# Designing an antibody Fv against a Sphingomonas VOC family protein

The target is a VOC family protein from Sphingomonas, possibly a single domain of it: MPVLSGSTVIAFLYTTDVERCIRWYGDVLALEARSRDEYGAELVVSGAPGAMVRVTALPSFTPSEHPVVGWDVPDMAAVGRALGDKGVRFTIYDGMGQDEHGICTSPDGKSRLAWFSDPDGNVLMLTETVR

The starting Fv, numbered sequentially along its heavy (H:) and light (L:) chains, is: VH: EVQLVQSGPELKKPGASVKVSCKASGYTSSKYNMNWVRQAPGQGLEWMGWIFSPIGMITYADDFKGRFVFSLDTSVSTAYLQISSLKAEDTAVYYCERVDKGSNWGQGTLVTVSS VL: DIQVTQSPSSLSASVGDRVTITCITSTDGPIQLNWYQQKPGKVPKLLISGASNLQPGVPSRFSGSGSGTDFTLTISSLQPEDVATYYCLQIFNMLRTFGQGTKVEIK

This is the structural model for those sequences.
């Protein structure tokens, strides 16, 4: 039996303000808070059964500069526009070769990539398979 | 105001290894990329690859996959290029370039590989 | 494979001449095309970013234009201090590719 047979993936995020975090992910990414208390919450991605994001409260923390969670999306441009309507822009990294919307294509040409941040500074990533 | 200072020239024999350093004065963060560029004597510029620290990505140009290794030590604001199994054709000036709202180049490090 | 073809490979012109260097890419719509100047014995210097954005401190006689696959660096009136090798750099799919360079000399 593989060691993680029957297991479910949990991505961990941290926040200094659980209620703000739940509101932002709900409003911006339509993630549903499934359980919550003063120490955290579980956020569910619609249409991805068994995958969840665990948000945990800390009195303070320094967010990682690297992406901590991401989603493979069917249409990067459409998601970028939807985020833009909610005031969220993809991060521009000088010299990376992103378009004016903050989207770039991987070296092998097979994936579109984009990054953005939540209010705590956690870095989020999107991928899209190029057809 | 970022300045890039590279280690001094190296004279090596074939088969040896070399490690070129590129120290940034001021702030080096994972928000910027650090490029490595080679220029053989009398030849043009050749992009070797980059470290893009904000997402932890390292990309090597095809001709530089294998013997060439980039690394970064943020505790001392220093990027490194290591070349193993040196060949005579590795004789070149090696530049580091940092992109941060512009372009900043190290002074170059001459690596000479000779018997 | 990404190919960036620069022309001419070298040129010789008189002070005051208009000089044009062309960079042709093998891919449509590069996100960025930059121009670099390397004077003899010096490190390269960025002149133009994003095809047409002149960098601070670069004389206004330098200009860049183009889109798609065809890009041009123009020196409107060549000066003695412009003796250098000029390189275009294409950024595409997170990869960077230098043109082979154009050596500019004064007759």
């Amino acid at each position: 039996m593989p060691v993680l047979s029957g297991s479910t993936v949990i991505a961990f995020l941290y926040t200094t303000d659980v209620e703000r975090c739940i509101r932002w992910y709900g409003d911006v990414l339509a993630l549903e808070a499934r359980s919550r208390d003063e120490y955290g919450a579980e956020l569910v991605v619609s249409g991805a059964p068994g995958a969840m994001v665990r948000v945990t409260a800390l009195p303070s923390f320094t967010p990682s500069e690297h992406p901590v969670v991401g989603w493979d999306v069917p249409d990067m441009a459409a998601v970028g526009r939807a985020l833009g309507d909610k005031g969220v822009r993809f991060t521009i990294y000088d010299g990376m070769g992103q378009d004016e919307h903050g989207i770039c294509t991987s070296p092998d040409g097979k994936s579109r990539l984009a990054w953005f941040s939540d209010p705590d500074g956690n870095v989020l990533m999107l991928t899209e398979t190029v057809r | 105001e970022v300045q890039l200072v590279q280690s001094g020239p190296e004279l090596k024999k074939p088969g040896a290894s070399v490690k070129v350093s590129c120290k940034a004065s001021g702030y080096t963060s994972s928000k910027y990329n650090m490029n490595w560029v080679r220029q053989a004597p009398g030849q043009g510029l050749e992009w070797m690859g980059w470290i893009f620290s904000p997402i932890g990505m390292i990309t090597y140009a095809d001709d530089f996959k294998g013997r060439f290794v980039f690394s970064l030590d943020t505790s001392v604001s220093t990027a490194y290029l290591q070349i193993s199994s040196l060949k005579a054709e590795d004789t070149a000036v090696y530049y580091c370039e940092r992109v941060d709202k512009g372009s900043n180049w190290g002074q170059g490090t001459l690596v000479t590989v000779s018997s | 494979d990404i190919q960036v073809t620069q022309s001419p490979s070298s040129l010789s012109a008189s002070v005051g001449d208009r000089v044009t260097i062309t960079c042709i890419t093998s891919t449509d719509g590069p996100i960025q095309l930059n121009w670099y100047q390397q004077k003899p014995g010096k490190v390269p210097k960025l002149l133009i970013s994003g095809a047409s954005n002149l960098q601070p401190g670069v004389p206004s006689r330098f200009s860049g234009s183009g889109s798609g696959t065809d890009f041009t660096l123009t020196i409107s009136s060549l000066q003695p201090e412009d003796v250098a090798t000029y390189y275009c750099l294409q950024i595409f799919n997170m990869l960077r590719t230098f043109g082979q360079g154009t050596k500019v000399e004064i007759k």

All structures here are computer models of the binder with its target, and all outcomes are predictions drawn from them, not measurements.

## The heavy chain beside P67 and Y93

Trial 1 makes two swaps, H:K31W and H:I55Y. In CDR-H1, H:K31 only grazes the target's Y93 (target residues carry no prefix). In CDR-H2, H:I55 rests against P67, M96 and W115.

The result is a predicted loss, so the starting design remains the running best. The tryptophan lies against Y93 and D94, the tyrosine trades M96 for M125, and L:M94 loses touch with T105. The large rings may fit less comfortably than the side chains they replace, though either swap could be responsible.

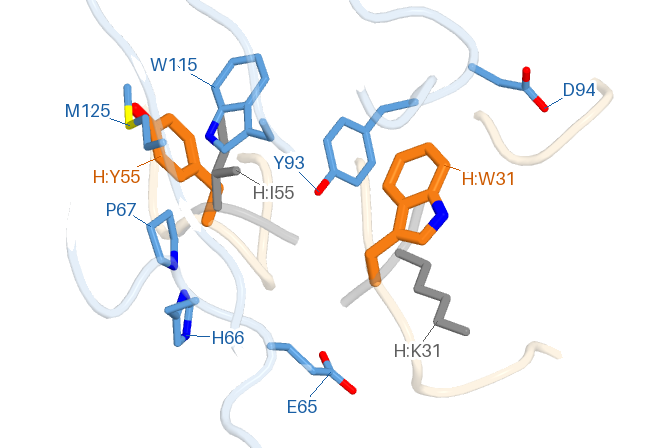
H:I55Y and H:K31W near P67, Y93, D94, W115 and M125, with old side chains in gray, new ones in orange and target residues in blue. Here and below, any dashes link polar atoms that lie close in one sampled model; the text goes by what most predictions agree on, which may be fewer bonds.

Trial 2 replaces two prolines through H:P54V and L:P30L. H:P54 leans on Y93, while L:P30, in CDR-L1, makes no lasting contact with the target.

This design is superior by the score, and both swaps are carried forward. H:V54 keeps Y93, adds P67 and forms a backbone hydrogen bond to H66. L:L30 reaches D99, and H:V99 now meets G95. Unlike proline, valine has a backbone NH to donate, which may explain the new bond, but the credit belongs to the pair.

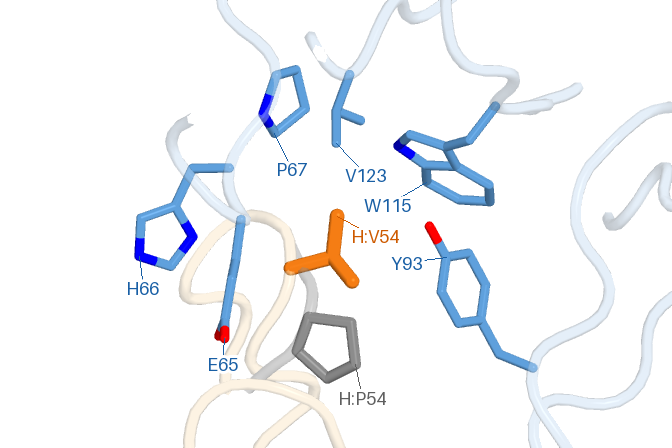
H:P54V beside H66, P67 and Y93.

Trial 3 combines H:V54L, L:L30P and L:N93Y. The valine holds H66, P67 and Y93, the leucine touches D99, and L:N93 in CDR-L3 sits against T105.

A large predicted loss follows, and none of the three is kept. H:L54 adds W115 to the valine's contacts and L:Y93 stays on T105, but the restored proline gives up D99. Elsewhere, L:M94 exchanges M96 for S106, H:W50 leaves G95, and H:K101 loses its backbone hydrogen bond to D94. The grip on the target's D94–M96 stretch seems to loosen, with no single swap clearly to blame.

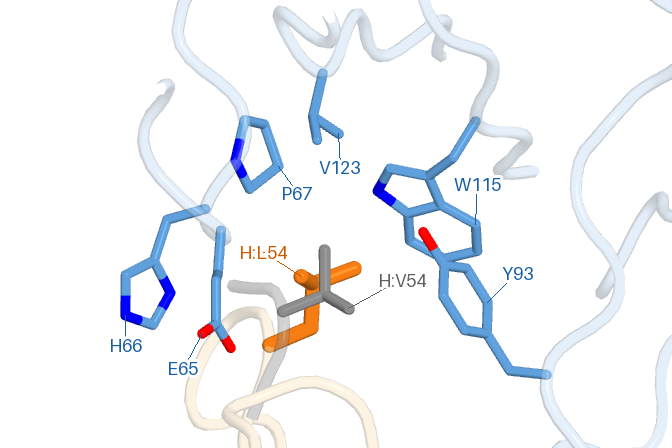
H:V54L with H66, P67, Y93 and W115.

## The CDR3 loops and the target's D94–G109 stretch

Trial 4 changes two charged residues, with H:D100N and L:R96H. H:D100 in CDR-H3 lies close to the similarly charged D94, and L:R96 in CDR-L3 now only brushes G95.

The pair brings a predicted gain and joins the running best. H:N100 has little contact with D94, while L:H96 nestles against G95 and hydrogen-bonds to its backbone. L:I91 also reaches G95 as H:V99 leaves it. Removing a negative charge beside D94 probably eases repulsion, and the compact histidine may suit the backbone that glycine leaves exposed. Either effect, or both, could matter.

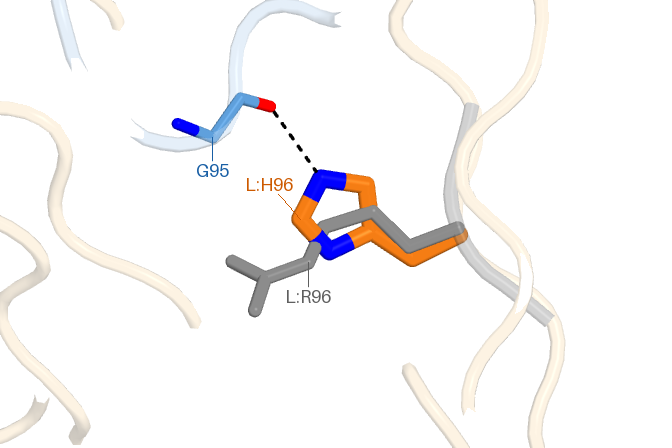
L:R96H next to G95.

Trial 5 tests H:V99L alone, at a CDR-H3 position that rests on D94.

By the score, leucine is superior, and it stays. It touches the same target residue, but a new backbone-to-backbone hydrogen bond appears between L:M94 and M96. The longer side chain may help seat the target loop between the two chains, although its own contacts do not explain the gain.

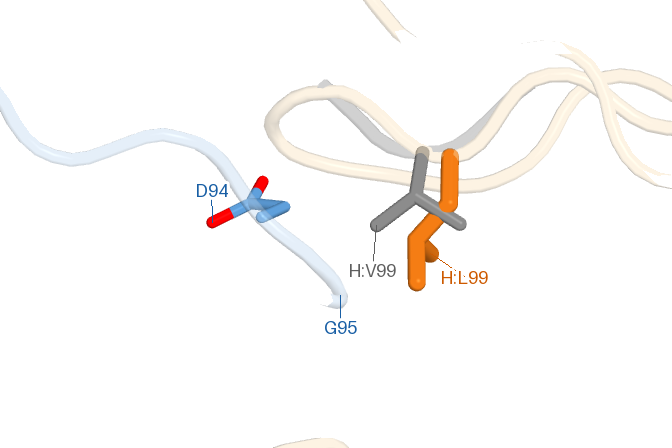
H:V99L beside D94 and G95.

Trial 6 brings together H:W50F, L:N93R and L:L95I. H:W50 in CDR-H2 covers G95 and M96, while L:N93 touches T105 and L:L95 touches P107.

The outcome is a predicted gain, and all three pass into the running best. H:F50 only skims G95 and M96, L:R93 spans T105 and G109, and L:I95 keeps P107. H:G102 gains a backbone hydrogen bond to D94, while L:M94 picks up C104 and loses its backbone bond to M96. A smaller ring may let the target loop settle toward CDR-H3, and arginine's length extends the light chain's reach, but their shares cannot be separated.

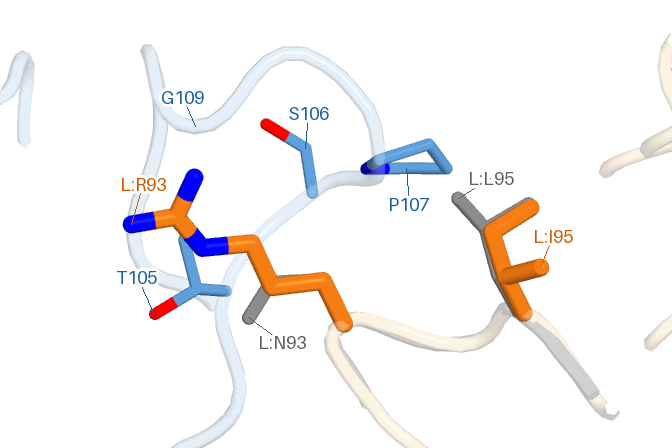
L:N93R and L:L95I along T105, S106, P107 and G109.

## CDR-H1 and CDR-H2 around Y93 and W115

Trial 7 pairs H:Y27W with H:F52M. H:Y27 stands clear of the target, whereas H:F52 lies against Y93, M96 and W115.

The variant is inferior by the score and is set aside. H:W27 is also out of contact, and H:M52 keeps Y93 and M96 but misses W115. The H:K31 contact with E65, the H:V54 contact with P67 and the H:G102 bond to D94 disappear too. A flexible methionine probably fills this largely aromatic patch less well than a flat ring, though an indirect effect from H:W27 is possible.

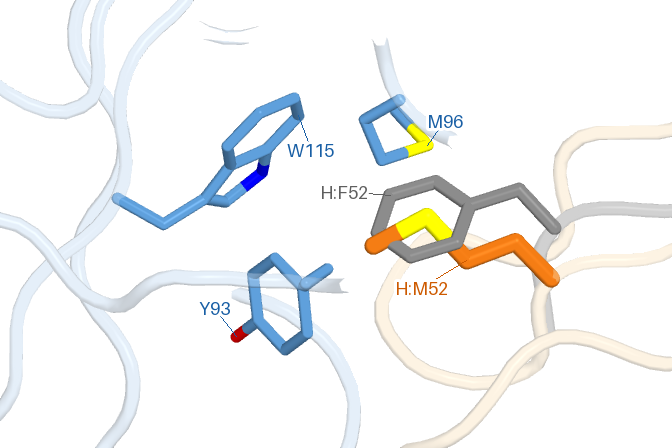
H:F52M among Y93, M96 and W115.

Trial 8 makes the single swap H:V54Y. The valine sits against P67 and Y93, with its backbone bonded to H66.

Tyrosine gives a predicted loss, so valine stays. The backbone still bonds to H66, and the ring touches E65, Y93 and V123 but not P67. Its neighbors shift as well: H:K31 loses E65, H:F52 loses W115, and H:I55 trades M125 for Y93. The ring appears to make its contacts at their expense.

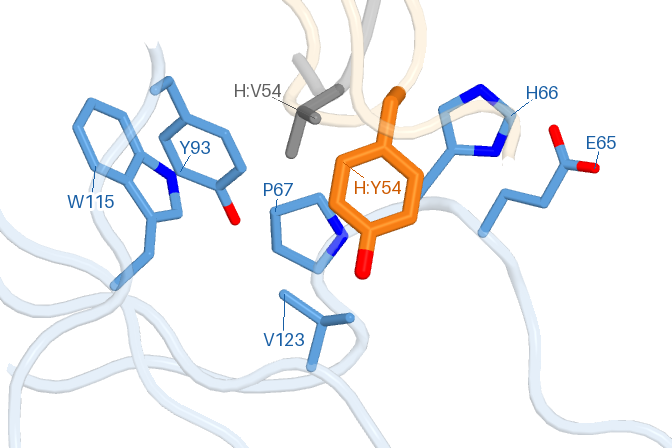
H:V54Y near E65, H66, P67, Y93 and V123.

Trial 9 tries H:V54H, putting a smaller, more polar ring in place of the valine that touches P67 and Y93.

It too is inferior to the running best by the score. Histidine keeps the H66 bond and meets E65 and Y93, but leaves P67. H:K31 loses both E65 and Y93, and H:M57 touches W115 in place of H:F52. The similar pattern suggests that a ring here disturbs the surrounding fit.

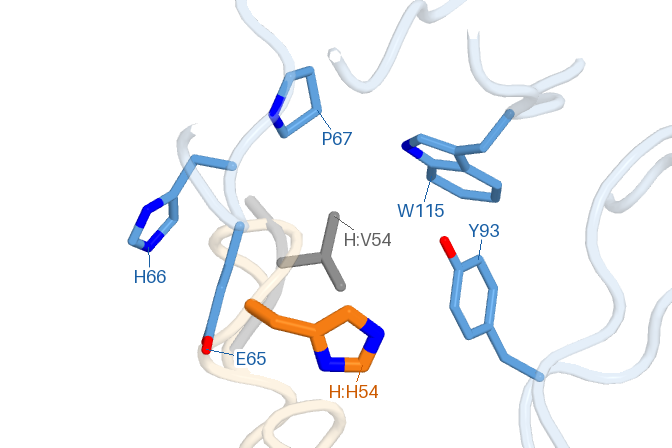
H:V54H near E65, H66, P67 and Y93.

Trial 10 combines H:K31Y with H:V54Y. The lysine lies along E65 and Y93, and the valine shares Y93 while also touching P67.

The predicted loss is large, and the running best stands. H:Y31 finds no stable contact, while H:Y54 takes E65 and Y93 and keeps the H66 bond. H:S30 loses its hydrogen bond to E65, H:F52 loses W115, and H:I55 moves from P67 to Y93. Because H:V54Y alone costs less, replacing the lysine seems to add to the damage. Its slender, positively charged side chain plausibly suits the acidic E65 better than a ring does.

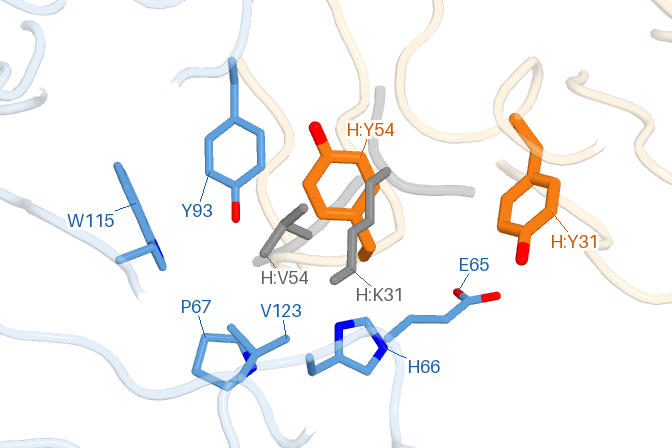
H:V54Y and H:K31Y with E65, H66, P67 and Y93.

## CDR-H2 and CDR-L1

Trial 11 introduces H:S53G and L:L30I. H:S53 bonds to H66 through its backbone, and L:L30 touches D99.

The score is essentially unchanged, and neither swap is adopted. Glycine makes the same bond, and isoleucine still meets D99. A backbone bond does not require the serine side chain, which probably explains the tolerance at H:53.

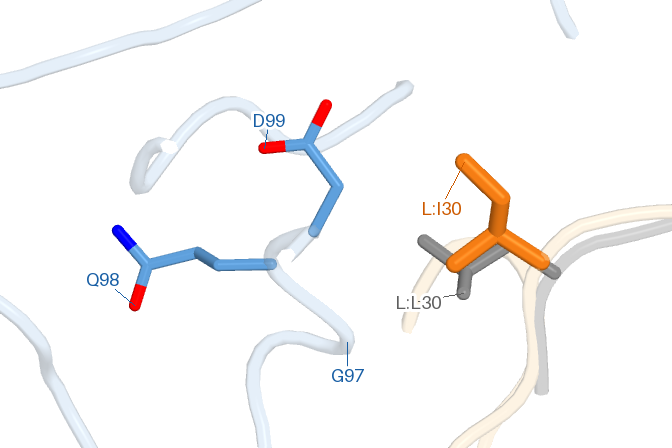
L:L30I beside G97, Q98 and D99.

In trial 12 the swaps are H:F52I and H:T59S. The phenylalanine bridges Y93, M96 and W115, while the threonine just brushes P107.

This design is far inferior by the score and is dropped. H:I52 retains only M96, and H:S59 is out of contact. H:G56 gains a backbone bond to H66, but H:S30 loses its bond to E65 and H:K31 leaves E65 and Y93. Since the threonine touches so little, the missing ring is the likelier cause, in line with trial 7.

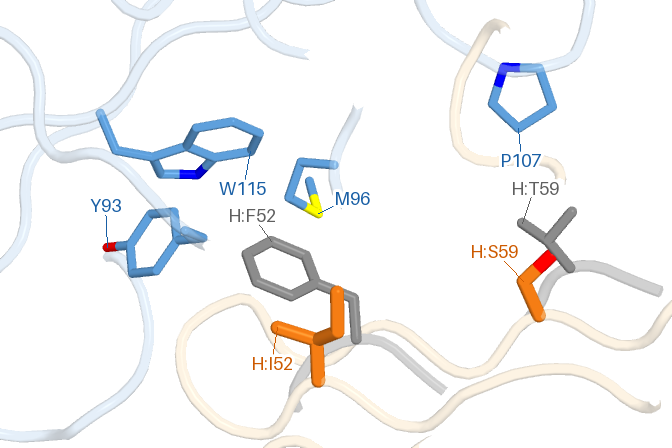
H:F52I and H:T59S with Y93, M96, P107 and W115.

Trial 13 joins H:V54Y to H:I55F. The valine touches P67 and Y93, and the isoleucine touches P67, W115 and M125.

Together they produce a large predicted loss and are not retained. Both residues bond to H66 through the backbone. H:Y54 reaches E65, Y93 and V123, and H:F55 reaches P67, Y93, W115 and V123. However, M125 is left behind, H:K31 loses E65 and Y93, and H:F52 loses W115. The result is worse than for H:V54Y alone, suggesting that adjacent rings crowd the site despite their many contacts.

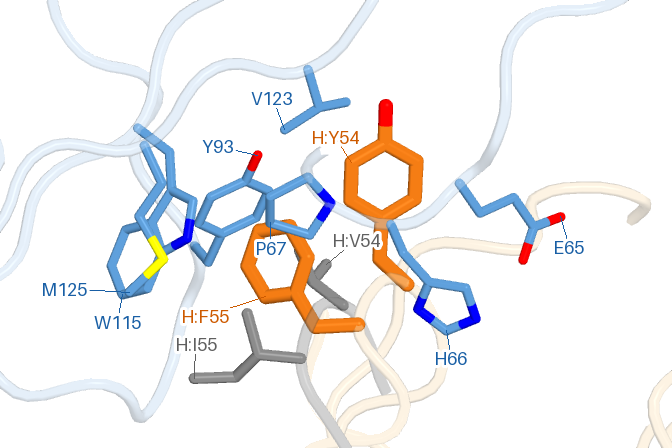
H:I55F and H:V54Y among E65, H66, P67, Y93, W115, V123 and M125.

Trial 14 tests H:V54S, placing a small polar side chain where valine meets P67 and Y93.

Serine registers a predicted loss, leaving valine in place. Of the valine's interactions, only the backbone bond to H66 survives. H:I55 shifts from M125 toward Y93 and M96, H:F52 leaves W115, and H:G102 loses its bond to D94. Avoiding bulk is apparently not enough, and the position seems to need some nonpolar surface.

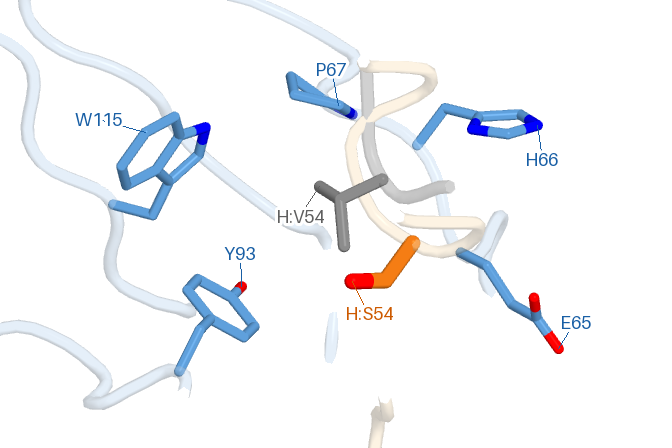
H:V54S near H66, P67 and Y93.

Trial 15 applies H:F50W and H:V54I. H:F50 has only glancing contact with G95 and M96, while H:V54 again holds H66, P67 and Y93.

The score rates this pair inferior, and the running best is unchanged. Tryptophan regains G95 and M96, and isoleucine reproduces the valine's contacts. Yet the H:G102 bond to D94 and the L:M94 contact with C104, both gained in trial 6, vanish, as does the H:K31 contact with E65. This hints that the larger ring hinders the target loop, although isoleucine's extra bulk may contribute.

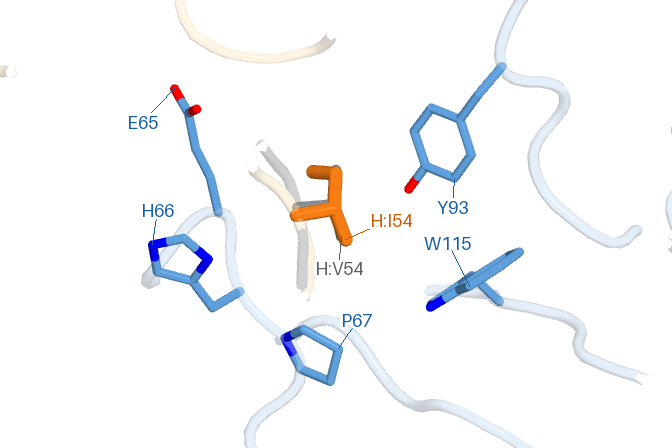
H:V54I beside H66, P67 and Y93.

Trial 16 makes the swap L:L30F, where leucine rests against D99.

The prediction is about level with the running best, so leucine is retained. Phenylalanine touches the same residue. Together with trial 11, this suggests that the position accepts nonpolar side chains of several shapes.

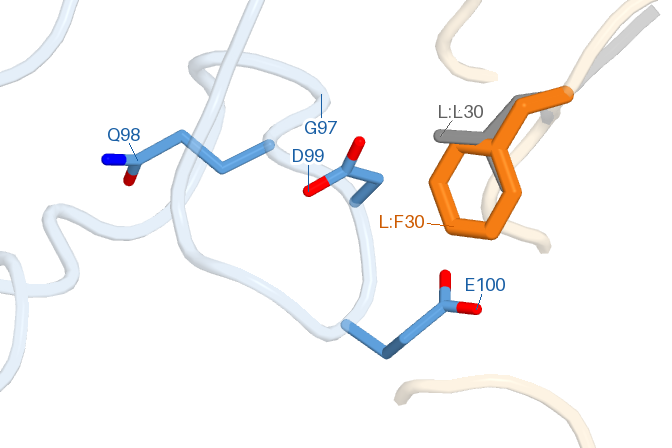
L:L30F near G97, Q98, D99 and E100.

## What the target wants from a binder

The best design overall comes from trial 6 and carries H:W50F, H:P54V, H:V99L, H:D100N, L:P30L, L:N93R, L:L95I and L:R96H. It is far superior to the start by the score, and its interface is modeled with confidence.

Its sequence is: VH: EVQLVQSGPELKKPGASVKVSCKASGYTSSKYNMNWVRQAPGQGLEWMGFIFSVIGMITYADDFKGRFVFSLDTSVSTAYLQISSLKAEDTAVYYCERLNKGSNWGQGTLVTVSS VL: DIQVTQSPSSLSASVGDRVTITCITSTDGLIQLNWYQQKPGKVPKLLISGASNLQPGVPSRFSGSGSGTDFTLTISSLQPEDVATYYCLQIFRMIHTFGQGTKVEIK

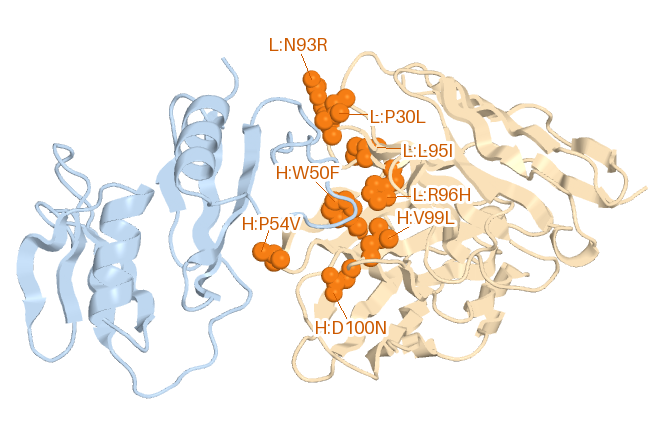
The whole final complex, with the target in pale blue, the binder in pale orange and side chains that differ from the start as orange spheres.

The predictions favor a closely fitted nonpolar CDR-H2: an aromatic H:F52 against Y93, M96 and W115, a compact H:V54 against P67 and Y93, and an aliphatic H:I55 against P67, W115 and M125. The backbone of H:53 and H:54 bonds to H66, while H:S30 and H:K31 engage E65.

Along the target's D94–G109 stretch, the models favor backbone bonds from H:K101 and H:G102 to D94, with leucine at H:99. L:H96 and L:I91 meet G95, L:Q32 holds G97 and Q98, and a nonpolar residue at L:30 touches D99. L:M94 spans M96, C104, S106 and P107, flanked by the long L:R93 and the branched L:I95. A neutral H:100 and the smaller H:F50 also appear favorable, though each arrives alongside other swaps.

The predictions argue against rings or serine at H:54. Less directly, they disfavor rings at H:31 and H:55, removal of the ring at H:52, and a negative charge beside D94. Above all, they favor side chains that fit without displacing their neighbors, even when a larger one would touch more of the target.